A histidine, set beside a tyrosine at the end of a helix, marked the site on phosphoglycolate phosphatase from Schleiferilactobacillus where a 64-residue minibinder was modelled. However plausible, the structures and binding effects described here were all computed, and none was measured.

Target sequence: MMADFHFINAIWDFDGTLFNTYPGLLKALSQTLSEFSQPIPEDELYKQIKETSIRHVLETVAAKNSLDLHAMQDRMHTLEVQYQPAAPEIYPHAREVLQQISDRGANFLWTHRDRSALSFLTTEGMSELFTGIVTASDRFPRKPDPTAINALVEHYGLDKAVTVMIGDRSIDVEAGQKAGVHTIFFDVDGYGDKAGADAVVKDLDEVTQYFLTQGNDDDENAY

Starting binder: MSLLDFLKSASSAGGPDDPKAFRELFRAMQKEFANQSAEERRELRKFFRDHFFDFIELLRREKE

This target pair, His155 and Tyr156, met Phe22 from the binder's second helix and Phe52 from its third. Each step was compared with the reference, the best design up to that point. Below, residues numbered up to 64 are the binder's unless stated otherwise, and higher numbers are the target's.

The first step, p.Arg60Val, replaced a third-helix arginine lying near the like-charged Arg115. Predicted binding was reduced. Valine only grazed Asp138 and Arg139, and the contacts did not explain why removing an apparent repulsion was costly.

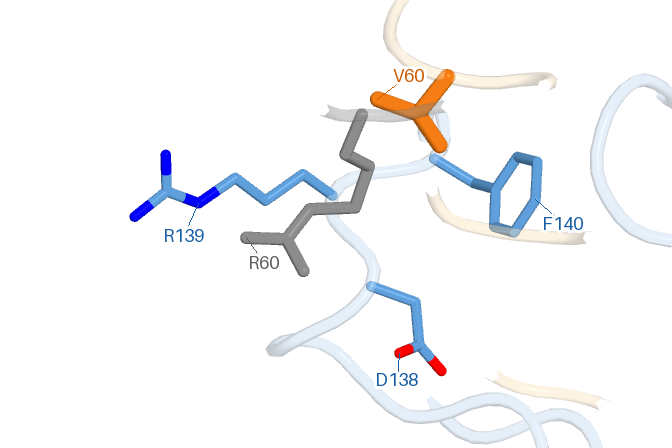
p.Arg60Val near Asp138, Arg139 and Phe140, with the old binder overlaid on the new pose (old side chain gray, new orange, target blue). Here and below, any dashes link polar atoms that lie close in one sampled model; only those that persist from model to model count as bonds in the text.

Next came p.Arg23Leu + p.Arg45Ser + p.Phe52Tyr. Arg23, in the second helix, and Arg45, in the third, had hydrogen-bonded to the backbones of Glu154 and Glu128 respectively, while Phe52 lay against Val134, Leu152, His155 and Tyr156. The calculation strongly disfavored the combination and yielded no reliable pose. Lost hydrogen bonds or a hydroxyl in a largely nonpolar patch could have been responsible.

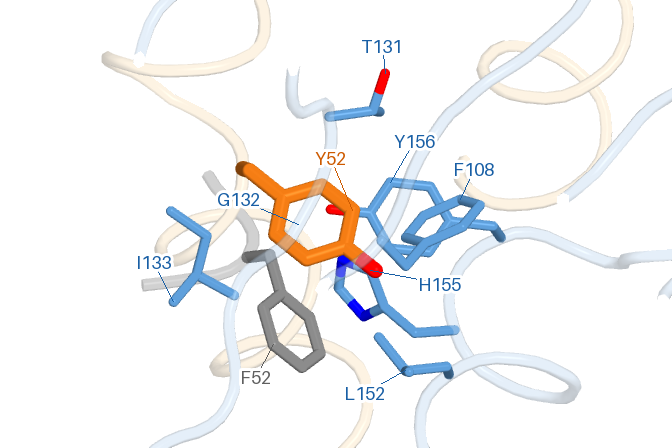
p.Phe52Tyr overlaid on the earlier pose, near Leu152, His155 and Tyr156.

The substitution p.Phe22His changed the ring resting on His155 and Tyr156. It was predicted to be very harmful. Histidine kept only His155, and although Arg60 gained a bond to the Ser137 backbone, the Arg23 bond to Glu154 and the Glu57 salt bridge with Arg115 disappeared. A smaller, more polar ring probably covered the pair less well.

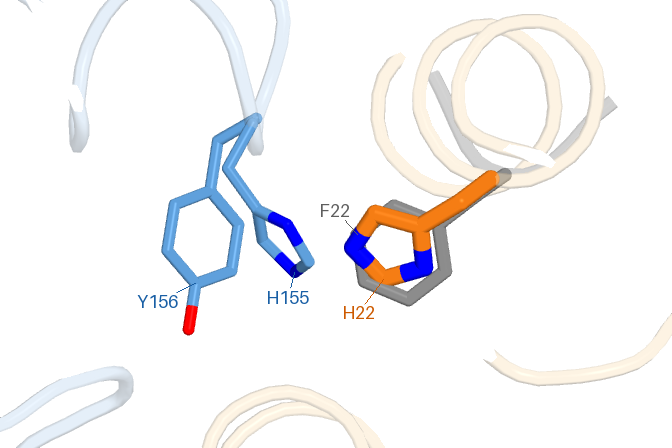
p.Phe22His beside His155 and Tyr156.

In p.Phe33Tyr + p.Ala34Leu + p.Leu59Arg, only the second-helix Phe33 had held steady contacts, with Asp103 and Arg104. Predicted binding was improved, and this design replaced the start as the reference. Tyr33 lay against Arg104, Leu34 found no lasting partner, and the third-helix Arg59 touched Phe140 and bonded to the Asp138 backbone. Arg41 also bonded to the Ser102 backbone. The added hydrogen bonds may have helped, though no single substitution could be credited.

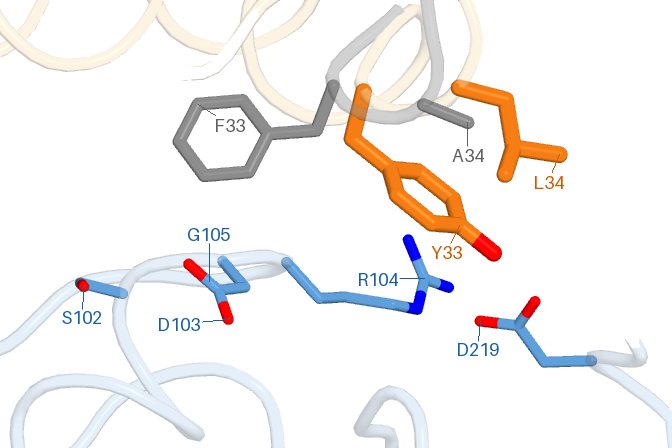
p.Phe33Tyr + p.Ala34Leu near Ser102, Asp103, Arg104 and Asp219.

With p.Pro19Val, a second-helix proline lacking any steady target contact was exchanged. The calculation favored the change, which was carried forward. Val19 reached His155, Tyr33 bonded to the Ser102 backbone in place of Arg41, Leu34 met Arg104, and Arg49 met Ile133. Phe26 left Leu158, and Gln30 released the target's Asn9. Valine plausibly extended the nonpolar cover over His155, and removing proline may have let the helix settle differently.

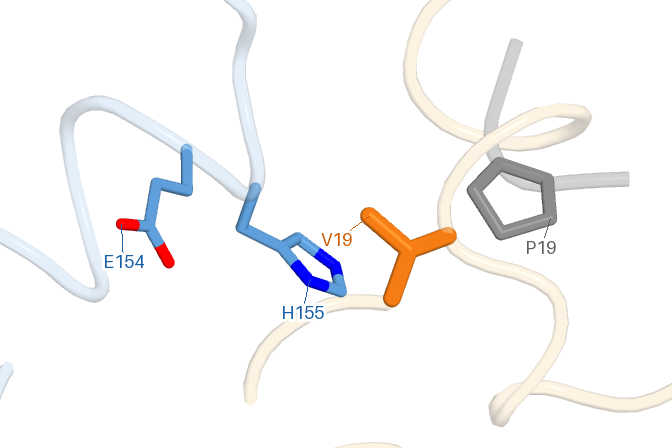
p.Pro19Val beside Glu154 and His155.

The step p.Leu34Glu + p.Arg41Phe altered the leucine on Arg104 and a third-helix arginine bonded to the Asp103 backbone. Predicted binding was greatly reduced, and the binder could not be placed with confidence. Phenylalanine cannot donate arginine's hydrogen bond, a possible cause that could not be separated from the new charge at position 34.

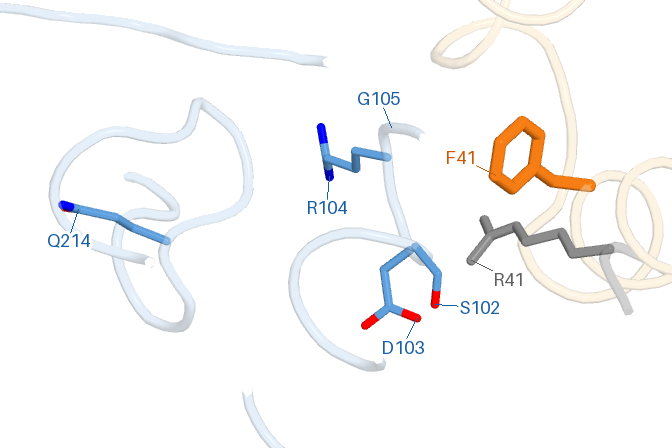
p.Arg41Phe near Ser102, Asp103 and Arg104.

Then p.Phe22Tyr + p.Arg23Lys + p.Tyr33Phe exchanged the ring on His155 and Tyr156 along with the residues bonded to the Glu154 and Ser102 backbones. These substitutions were heavily disfavored by the calculation, leaving no dependable pose. Although chemically conservative, each altered hydrogen-bonding groups, which may have mattered more than overall resemblance.

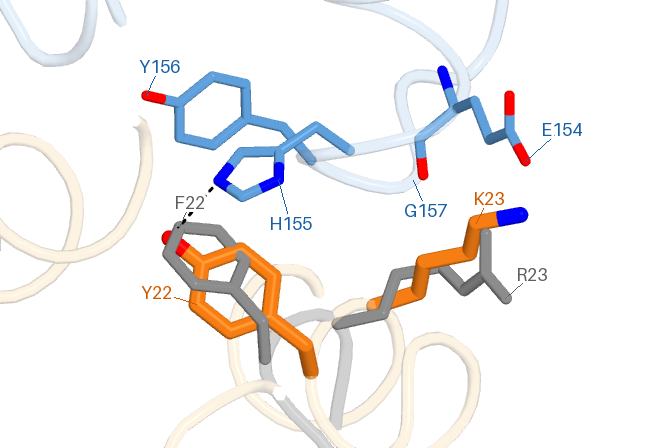
p.Phe22Tyr + p.Arg23Lys beside Glu154, His155, Tyr156 and Gly157.

The step p.Arg49Asn + p.Phe55Tyr + p.Glu64Asp involved the third helix and the tail. Arg49 had bonded to the backbones of Ser127, Phe130 and Thr131, Phe55 had touched His155, and Glu64 had paired with Arg139. The set was predicted to be severely harmful. Asn49 retained only Thr131, where the bond ran between main chains, Tyr55 stayed on His155, and Asp64 lost the salt bridge. Second-helix contacts also shifted. The shorter side chains probably could not span the gaps.

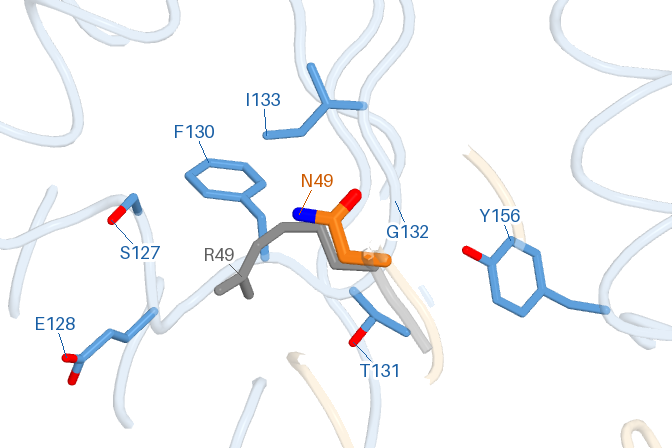
p.Arg49Asn near Ser127, Phe130, Thr131 and Ile133.

In p.Phe26Tyr + p.Ile56Leu, the second-helix phenylalanine had rested on Thr131 and Tyr156, and the third-helix isoleucine on Asp138 and Phe140. The pair was predicted to be helpful and entered the reference. Both positions kept their partners, while Tyr26 also touched and hydrogen-bonded to Tyr223. Arg45 and Arg59 picked up backbone bonds to Ser102 and Asp138 respectively. A hydroxyl that found a partner without sacrificing ring packing was a likely contributor, but it was not tested alone.

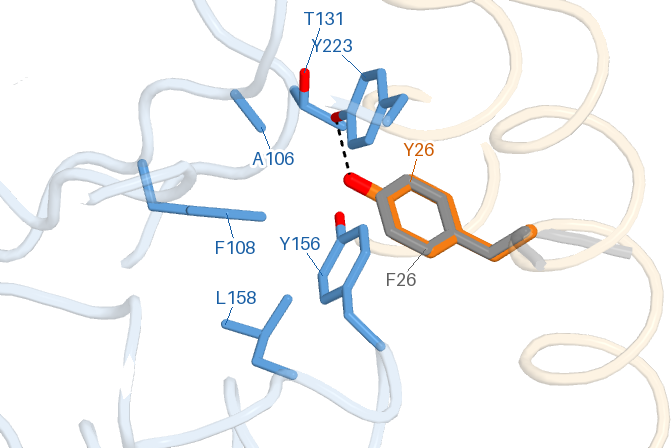
p.Phe26Tyr among Thr131, Tyr156, Leu158 and Tyr223.

The following step was p.Tyr33Phe + p.Glu57Asp + p.Glu64Tyr. Tyr33 had bonded to the Ser102 backbone and touched Arg104 and Tyr223, while the glutamates had formed salt bridges with Arg115 and Arg139. Predicted binding was sharply reduced. No trustworthy pose emerged, perhaps because several polar links were disturbed together.

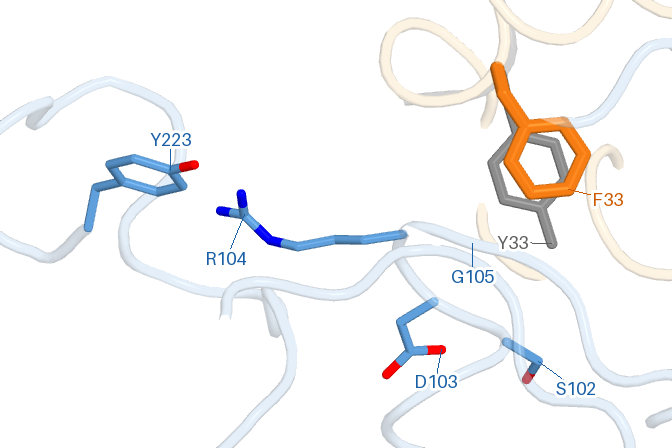
p.Tyr33Phe near Ser102, Arg104 and Tyr223.

On its own, p.Arg45Leu replaced the arginine linking the backbones of Ser102 and Glu128. The calculation strongly disfavored it and gave no convincing arrangement of the complex. Leucine has neither arginine's reach nor its side-chain donors, suggesting that this link anchored the third helix.

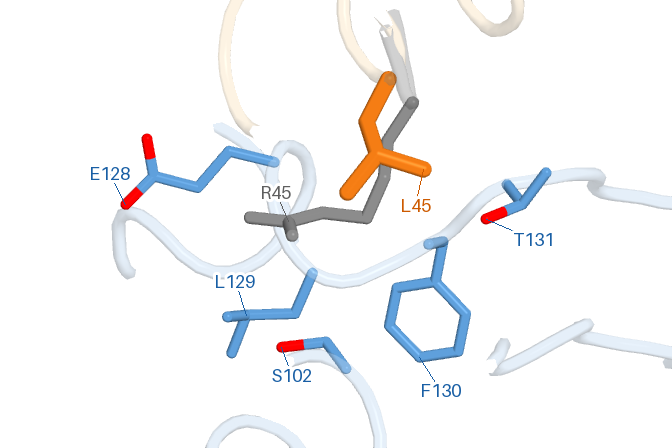
p.Arg45Leu overlaid on the earlier pose, near Ser102, Glu128 and Leu129.

With p.Phe22Met + p.Tyr33Phe, the ring on His155 and Tyr156 changed together with the tyrosine bonded to Ser102. This was predicted to be highly harmful, and the binder's placement became uncertain. Either the lost ring or the lost hydroxyl could have contributed. Every return to Phe33 fared poorly, but always in company with other substitutions.

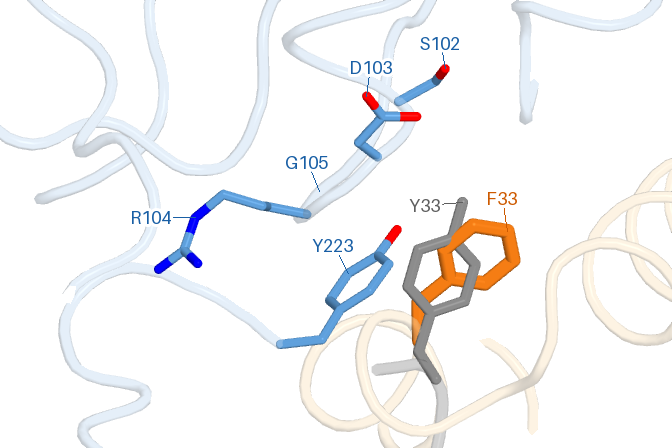
p.Tyr33Phe overlaid on the earlier pose, beside Ser102, Arg104 and Tyr223.

The substitution p.Phe22Leu put a branched aliphatic group where the ring had met His155 and Tyr156. Predicted binding was much reduced. Leucine merely brushed His155, and although Phe48 gained contact with Tyr156, Gln30 and Tyr33 left Tyr223. Taken with the histidine result, this suggested that neither nonpolar character nor aromaticity sufficed alone.

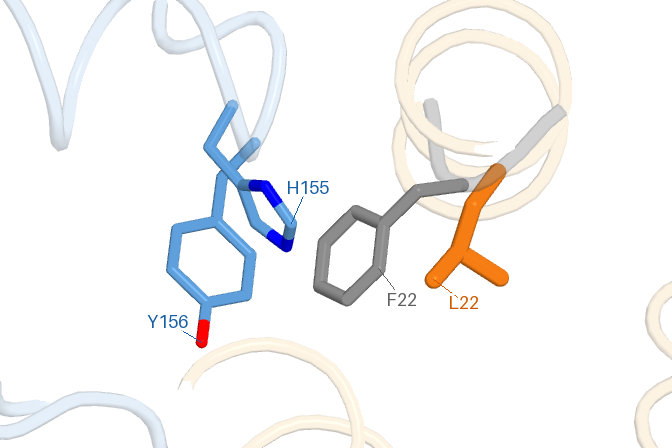
p.Phe22Leu beside His155 and Tyr156.

In p.Gln30Arg, the second-helix glutamine had leaned on Tyr223. Predicted binding was essentially unchanged, so the reference stood. Arginine kept that contact and bonded to the Arg104 and Gly105 backbones, and Arg27 engaged Tyr223. However, Tyr33 lost Tyr223 and Arg45 lost its bond to Ser102, so gains and losses may have cancelled.

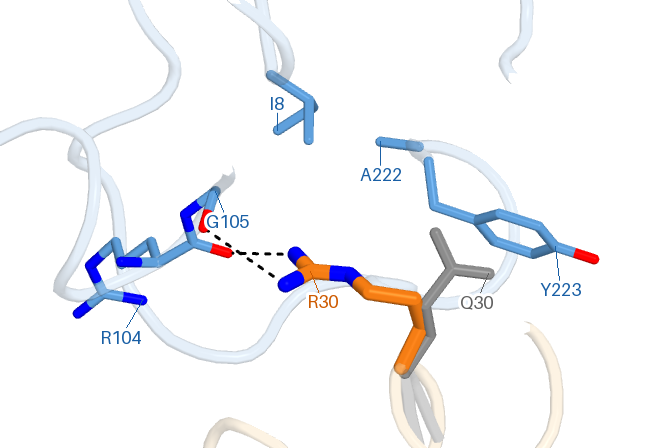
p.Gln30Arg near Arg104, Gly105 and Tyr223.

The step p.Arg45Leu + p.Phe52Met changed the arginine between Ser102 and Glu128 and the ring against Val134, Leu152, His155 and Tyr156. It was disfavored by a wide margin in the calculation, with no credible pose. Since p.Arg45Leu alone had done likewise, methionine's effect remained unknown.

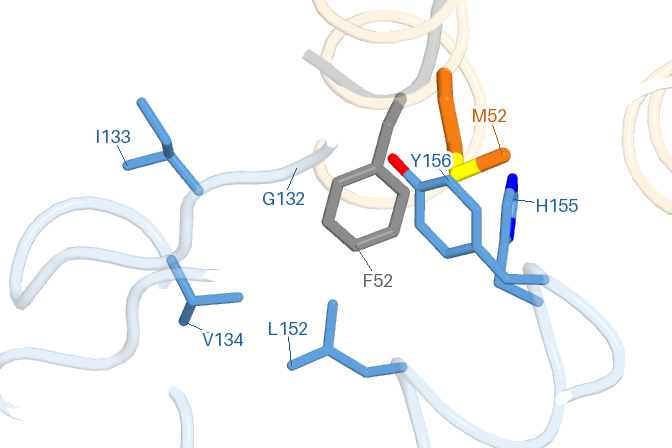
p.Phe52Met overlaid on the earlier pose, among Val134, Leu152, His155 and Tyr156.

The best design therefore carried p.Pro19Val + p.Phe26Tyr + p.Phe33Tyr + p.Ala34Leu + p.Ile56Leu + p.Leu59Arg. Its predicted binding was greatly improved over the start, and its interface was modelled with confidence.

Final binder: MSLLDFLKSASSAGGPDDVKAFRELYRAMQKEYLNQSAEERRELRKFFRDHFFDFLELRRREKE

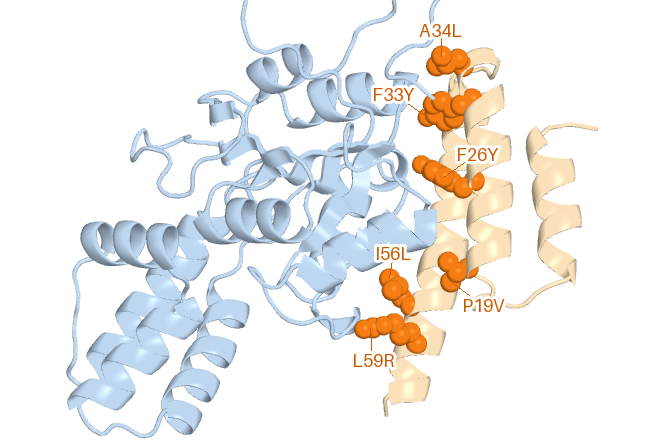
The final complex, with the target pale blue, the binder pale orange and side chains differing from the start as orange spheres.

Overall, the predictions favored nonpolar cover over the target's His155 and Tyr156, flanked by hydrogen bonds to exposed target backbone. Single substitutions gave the clearest support to valine at binder position 19, phenylalanine at 22 and arginine at 45. Grouped substitutions and contacts pointed less firmly to tyrosines at 26 and 33, phenylalanine at 52, arginines at 23, 41, 49 and 59, and glutamates at 57 and 64 facing target arginines. The predictions argued against a smaller or non-aromatic residue at 22, against shortening the arginines that reached the backbone, and against valine at 60, even though the arginine there sat near like charges.